The target was a leucine-rich repeat protein from Ruminococcus.

Target sequence: MGHRAFENCSALETITIPNSVTSILESAFDGCKNLTIMGYKNSVAENYAKENEINFIELIKKIITGDADENEIVDINDVTYLQRHIAGNKNTDELPLIDESNKDVFESVDLNKDGKLDVQDVTLLQQLIAGNKE

Starting minibinder sequence: SNIFDEIEEAEKEVLALADKIGWSEKLKQVVKANYDQLREEAKEEPELVLIMINQKKKAHESLANQ

A model of the two together, with the target as the first chain:
Amino acid sequence: MGHRAFENCSALETITIPNSVTSILESAFDGCKNLTIMGYKNSVAENYAKENEINFIELIKKIITGDADENEIVDINDVTYLQRHIAGNKNTDELPLIDESNKDVFESVDLNKDGKLDVQDVTLLQQLIAGNKE
Amino acid sequence: SNIFDEIEEAEKEVLALADKIGWSEKLKQVVKANYDQLREEAKEEPELVLIMINQKKKAHESLANQ
């Protein structure tokens, strides 16, 4: 991307800003009246769009049944992640590993739909992984 | 007993139950892979792994009572 990629604002209608972007220069999109920024909730991109009155479209991570660690791959790592969560392990911010208040995330790992994440879901996740064939 | 002996005993019990209730070879391979991962994690977090093993034992005892 050239050093002037964002100065031609009238031709630029959309840009996707990934979470790997940690800062946006204040004037990066000055005068971009037609621009829509695409990014994730609570990202640098969302904050920049809000502060600069630029249209923002939220990208949603794909919710996949059994994807407990939210990496879009359902494998043995998800089994261990779910086990750690049920055992009360916390992330480095002292938050639960799985956000049970996020209904879409919760339902993706509540495999028997009983409204709880427990060891029955671990067994069902193992069954799901064993049944998956590529 | 140490955590690795407890992991080995828990794995043997789960696989014996898996044989009794007719779990597929693929499902037993997933179970074995899970216990291999628990062995690696027990090197740094043995108390957490002990909790995880005991939770699995409770779930399998529930299945055996059906």
């Amino acid at each position: 991307m050239g050093h002037r990629a964002f100065e031609n604002c009238s031709a630029l209608e959309t840009i996707t800003i990934p979470n790997s972007v940690t800062s946006i220069l204040e004037s990066a999109f000055d005068g971009c009246k037609n621009l829509t920024i695409m990014g994730y909730k609570n990202s640098v991109a969302e904050n920049y769009a809000k502060e600069n009155e630029i249209n923002f479209i939220e990208l949603i991570k794909k919710i996949i049944t059994g994807d407990a660690d939210e990496n879009e791959i359902v494998d043995i790592n998800d089994v261990t992640y779910l086990q750690r969560h049920i055992a009360g392990n916390k992330n480095t911010d002292e938050l639960p590993l799985i956000d049970e208040s996020n209904k879409d995330v919760f339902e993706s790992v509540d495999l028997n739909k009983d409204g709880k994440l427990d060891v029955q879901d671990v067994t069902l996740l193992q069954q799901l992984i064993a049944g998956n064939k590529e | 007993s140490n955590i690795f002996d407890e992991i080995e005993e828990a794995e043997k019990e789960v696989l014996a139950l898996a044989d009794k209730i007719g779990w597929s070879e693929k499902l037993k391979q997933v179970v074995k892979a899970n216990y291999d991962q628990l062995r690696e994690e027990a090197k740094e977090e043995p108390e957490l792994v002990l909790i995880m093993i005991n939770q699995k034992k409770k779930a399998h005892e529930s299945l055996a009572n059906q």

All structures and binding changes here were predicted computationally, not measured.

The first mutant changed binder K to D at position 26, L to Y at 27 and V to M at 30. Its predicted engagement with the target faded sharply. In binder helix 2, L27 and V30 had rested against target Q126 and A130, while K26 grazed target K133. The mutant could not be placed reliably, so crowding by the larger side chains was only a guess.

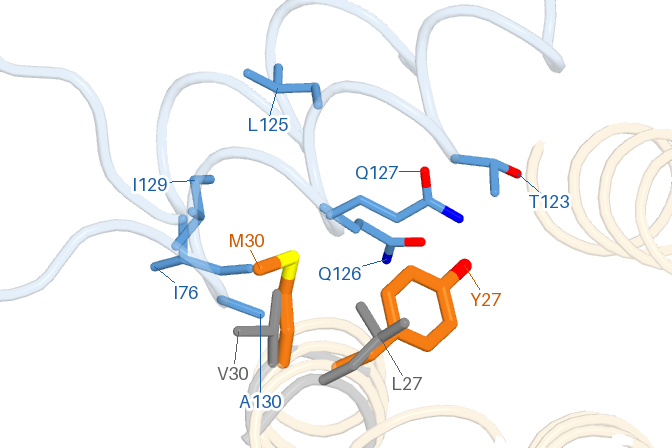
Binder L to Y at 27 and V to M at 30, overlaid on the earlier pose, with old side chains gray, new ones orange and target residues, including Q126, I129 and A130, blue. Throughout, dashed lines are the polar contacts of just the one model drawn; the text follows the consensus of the predictions, so the two can differ.

The next mutant combined L to E at position 38, L to I at 48 and M to L at 52. Versus the starting design, it was predicted to be much the weaker binder. In binder helix 3, L48 had lain against target R84 and N89, and M52 against target Q83 and R84. Altered branching may have spoiled that fit, but no dependable complex emerged.

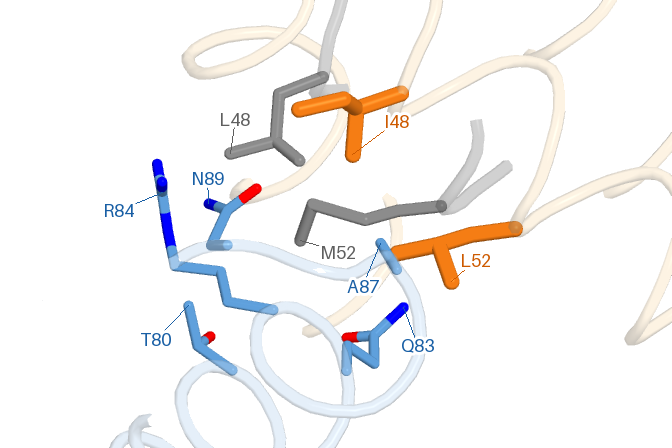
Binder L to I at 48 and M to L at 52, near target Q83, R84 and N89.

With L to M at position 27, the binder was expected to bind more avidly, and the substitution was kept. Both side chains met target Q126, Q127 and A130. Flexible, unbranched methionine perhaps settled better onto the same surface.

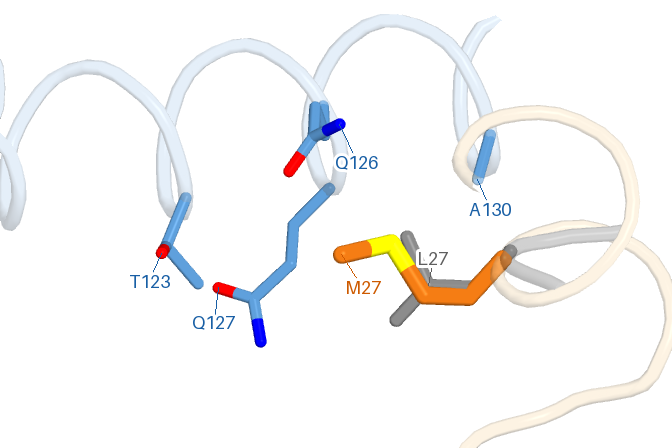
Binder L to M at 27, near target Q126, Q127 and A130.

When K to R at position 26, L to D at 38 and K to I at 56 were included, the binder was predicted to fall far short of the best design so far. No convincing pose was found. Isoleucine could not reproduce the hydrogen bond from binder K56 to target Q126, and aspartate may have destabilized helix 2, but neither effect was isolated.

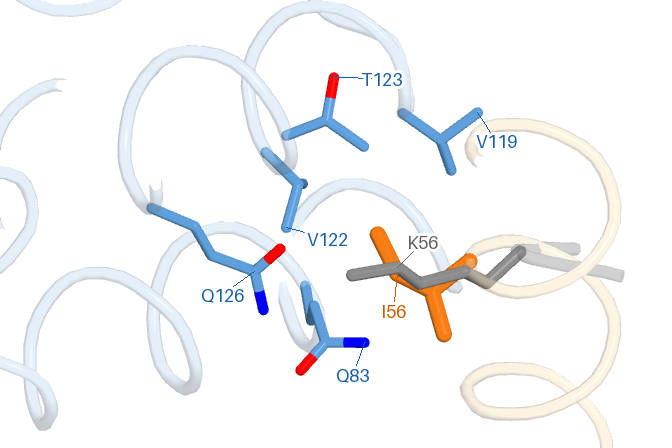
Binder K to I at 56, near target V119, T123 and Q126.

Another mutant carried W to T at position 23, A to W at 33 and Q to S at 37. What it did to modelled binding was reduce it greatly. Binder T23 lost tryptophan's contact with target T123, and the short S37 lost glutamine's hydrogen bonds to target N77 and T80. Binder W33, despite its bulk, reached only target I76, as alanine had.

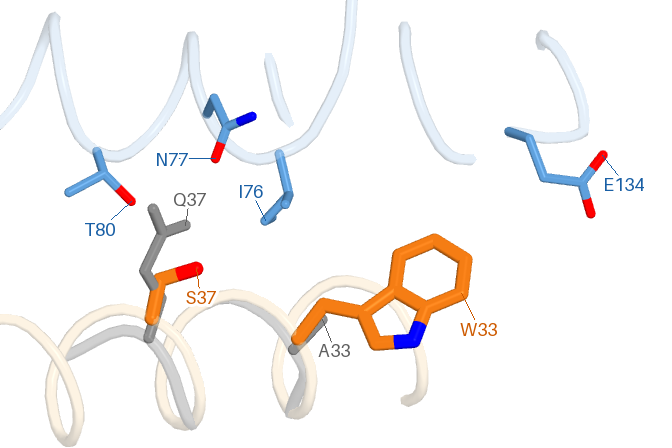
Binder A to W at 33 and Q to S at 37, near target I76, N77 and T80.

L to F at position 48 amounted to a major downgrade in predicted binding. The ring met target A87, G88 and N89, abandoning leucine's contact with target R84. Binder Q55 also left target A87, and binder K56 lost its hydrogen bond to target Q126, suggesting that the ring disturbed its surroundings in this background.

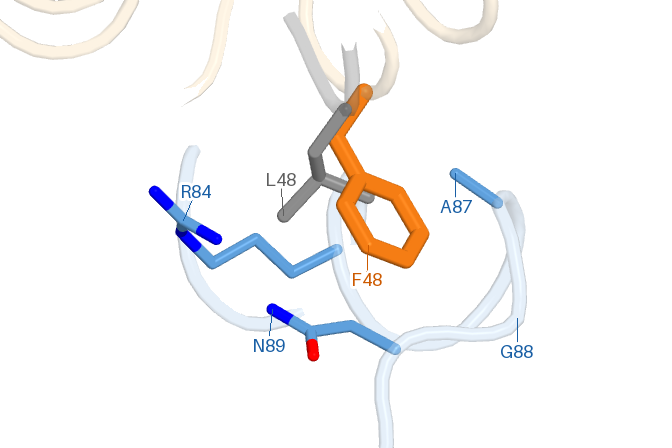
Binder L to F at 48, near target R84, A87, G88 and N89.

After A to Y at position 59, predicted engagement intensified. Alanine had touched only target V119, whereas tyrosine also covered target Q120 and T123. The broader packing apparently outweighed the loss of binder K56's hydrogen bond to target Q126. Binder Y59 was carried forward with M27.

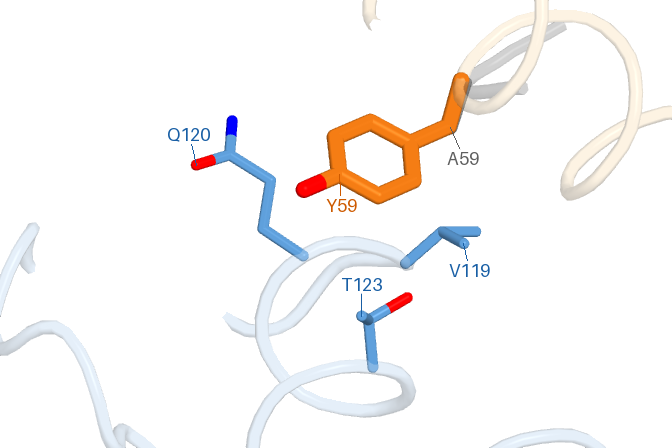
Binder A to Y at 59, near target V119, Q120 and T123.

Next came K to A at position 26, M to A at 27 and K to D at 56. Versus the best design so far, this mutant was computed to bind far more weakly. Binder A26 no longer reached target K133, A27 only skimmed target Q127 and A130, and D56 lost target V119. Shortening these side chains together probably removed too much packing.

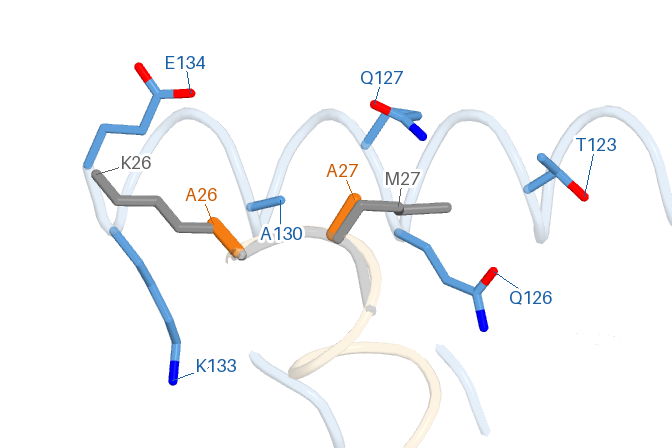
Binder K to A at 26 and M to A at 27, near target Q127, A130 and K133.

With M to H at position 27, E to R at 45 and Q to K at 55, the binder was expected to bind far less avidly. Its placement was uncertain. Binder E45 had formed a salt bridge with target R84, which arginine would plausibly repel, and polar histidine may have been a poor replacement for methionine.

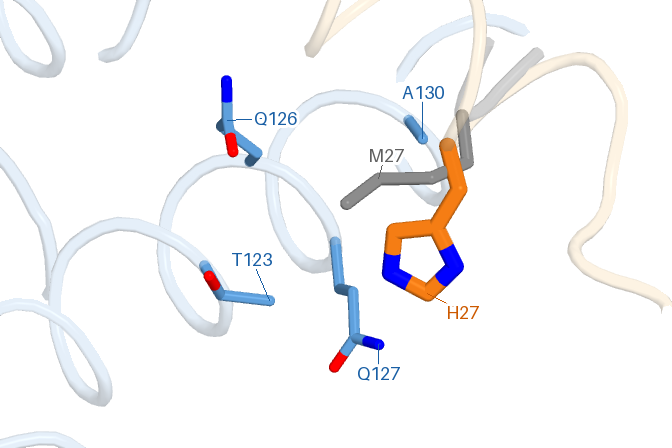
Binder M to H at 27, overlaid on the earlier pose near target Q126, Q127 and A130.

Once N to E at position 34 was included, the binder was predicted to badly underperform the best design so far. Binder N34 had hydrogen-bonded to target Q83. Glutamate is longer, charged and lacks the amide's hydrogen-bond donor, which might explain why no reliable complex appeared.

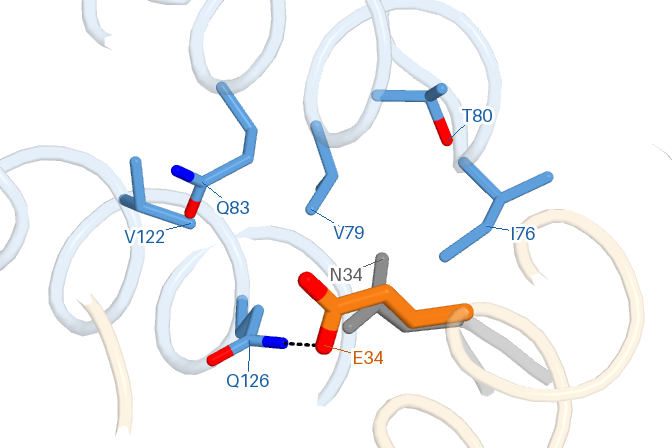
Binder N to E at 34, near target V79, Q83 and Q126.

What Q to H at position 37 did to predicted binding was essentially nothing, and it was not adopted. Histidine preserved the packing against target I76 and the hydrogen bond to target T80, while exchanging a hydrogen bond for packing at target N77, seemingly an even trade.

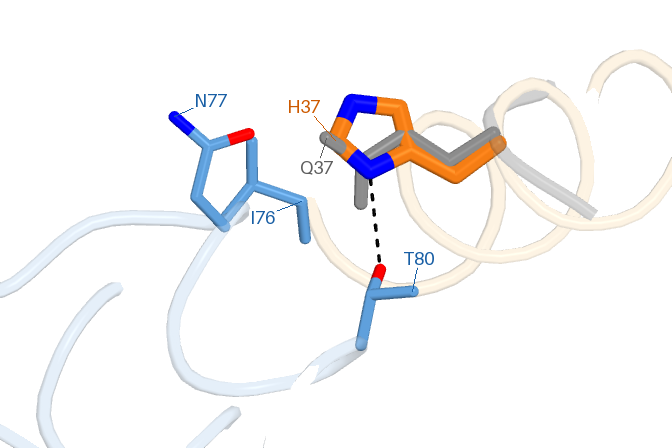
Binder Q to H at 37, near target I76, N77 and T80.

Together, Q to H at position 37, L to F at 48 and Q to M at 55 were a steep downgrade to computed binding. Binder F48 added target Q83 and A87 to leucine's contacts, and M55 stayed peripheral. Meanwhile binder W23, M52 and K56 parted from target T123, R84 and V119, respectively. These mixed changes identified no single cause.

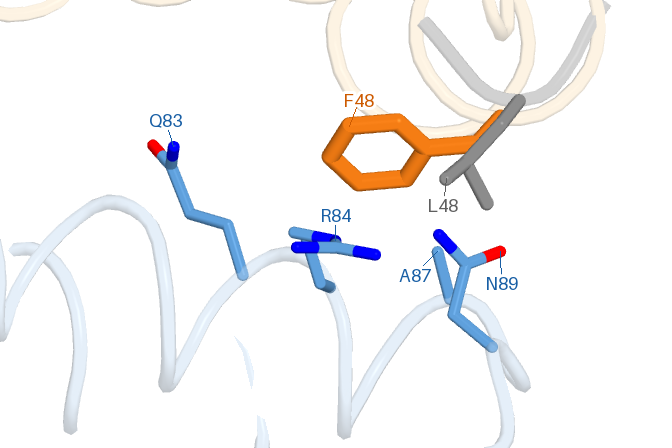
Binder L to F at 48, near target Q83, R84, A87 and N89.

After Q to E at position 29, predicted engagement remained steady. Neither side chain made lasting contact with the target, which probably explained why the new charge mattered little. The substitution was not kept.

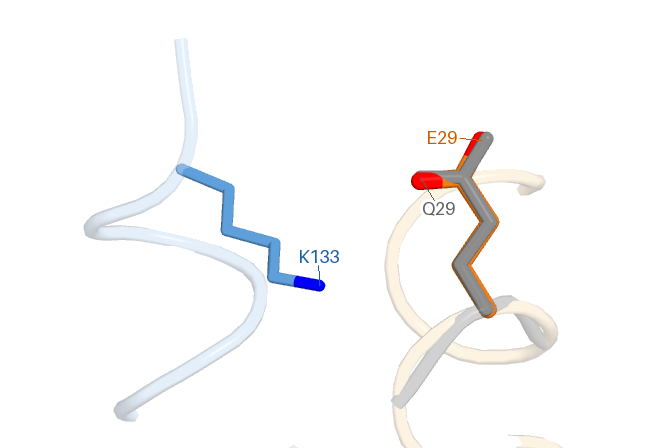
Binder Q to E at 29, shown with target K133.

Versus the best design so far, the mutant with V to T at position 30 was predicted to be a far weaker binder. Valine had nestled against target Q126, I129 and A130, and the mutant gave no trustworthy pose. Threonine is similar in size but replaces a methyl with a hydroxyl, suggesting that this patch needed a nonpolar partner.

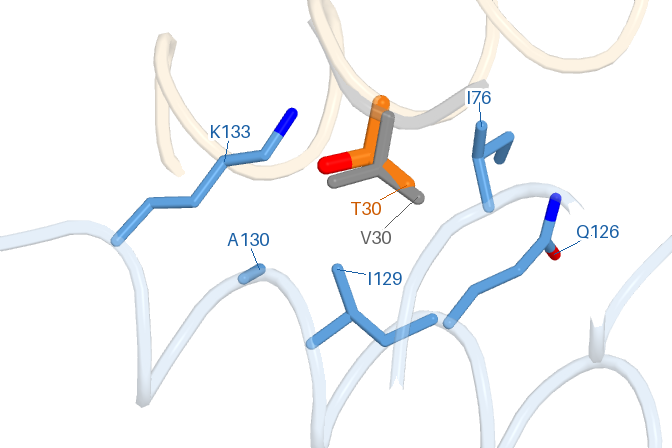
Binder V to T at 30, overlaid on the earlier pose near target Q126, I129 and A130.

With Q to V at position 37, L to T at 38 and L to Y at 48, the binder was expected to hold the target much less tightly. Binder Y48 gained a hydrogen bond to target Q83, but V37 could not maintain those to target N77 and T80, and binder A33 left target I76. Helix 2 may have lost more than helix 3 gained.

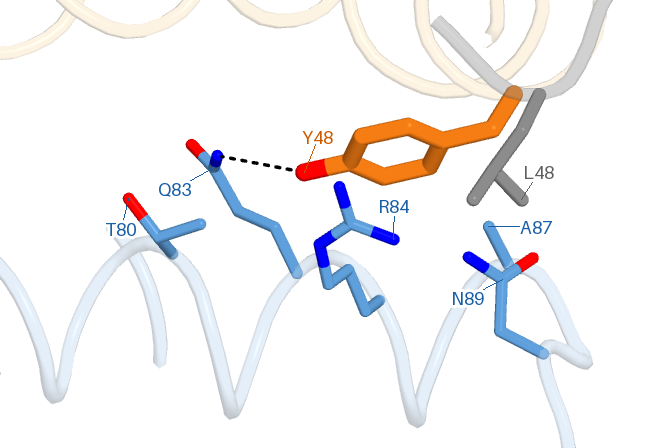
Binder L to Y at 48, near target Q83, R84 and A87.

As long as it carried W to F at position 23, the binder was predicted to trail the best design so far by a wide margin. The smaller ring lost target T123 and only brushed target Q127, while binder K26 slipped off target A130. Tryptophan's bulk may have supported this loop and the adjoining helix.

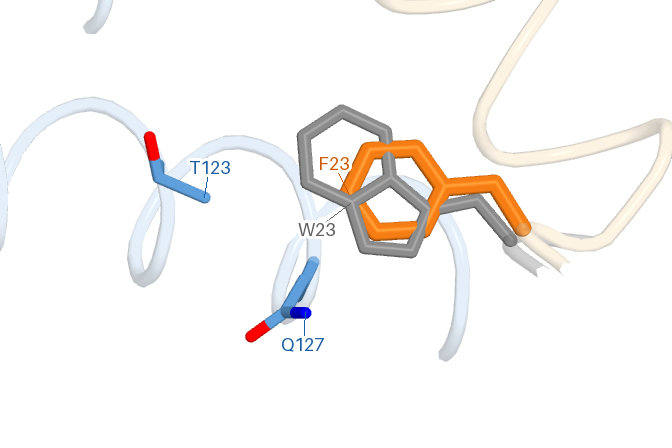
Binder W to F at 23, near target T123 and Q127.

Another mutant joined Q to H at position 37, L to F at 48 and K to S at 56. What it did to predicted binding was improve it, and all three substitutions were kept. Binder H37 retained the hydrogen bond to target T80, F48 lay against target Q83, R84 and A87, and S56 only grazed target V119. Binder N34 gained packing with target V79 and a hydrogen bond to target Q126, although binder W23 left target T123. The earlier mutant with H37 and F48 differed only in having M55 and K56, so the small serine, the retained Q55 or both may have let the ring fit.

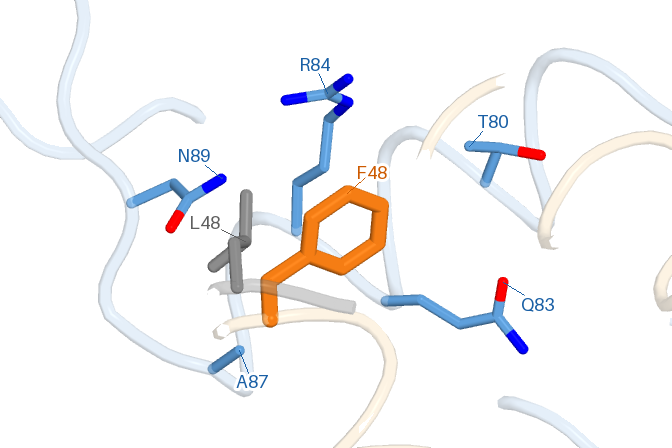
Binder L to F at 48, near target Q83, R84 and A87.

This was the best design overall, carrying M27, H37, F48, S56 and Y59, and it was predicted to bind far better than the start.

Final sequence: SNIFDEIEEAEKEVLALADKIGWSEKMKQVVKANYDHLREEAKEEPEFVLIMINQSKKYHESLANQ

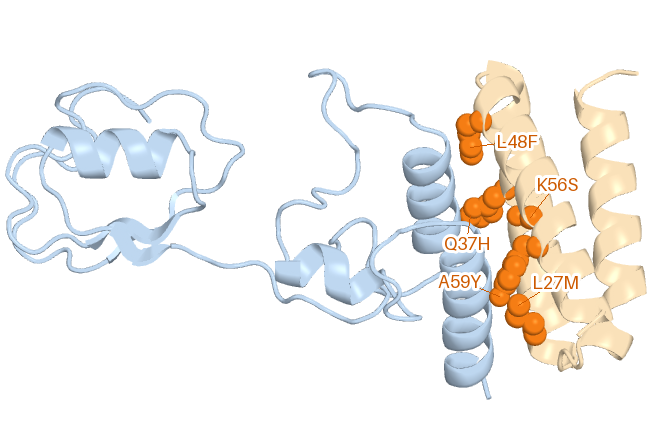
The final complex, with the target pale blue, the binder pale orange and side chains that differ from the start as orange spheres.

On binder helix 2, the predictions favored flexible methionine at 27 and nonpolar valine at 30, against the target surface around Q126 and A130. They favored hydrogen-bonding side chains farther along: asparagine at 34 for target Q83 and Q126, and glutamine or histidine at 37 for target T80. The best design also retained binder K26 against target K133, and acidic E41 and E45 paired with target R84. On helix 3, the favored arrangement put methionine at 52 against target I86 and A87, and a broad tyrosine at 59 over target V119, Q120 and T123. Phenylalanine at 48 was favored only alongside binder H37, Q55 and S56.

The clearest things to avoid in the binder were a smaller residue at 23, a polar one at 30 and an acid at 34. Shortening position 27, making 38 polar and reversing the charge at 45 also looked unfavorable, but were tried only in combination with other substitutions.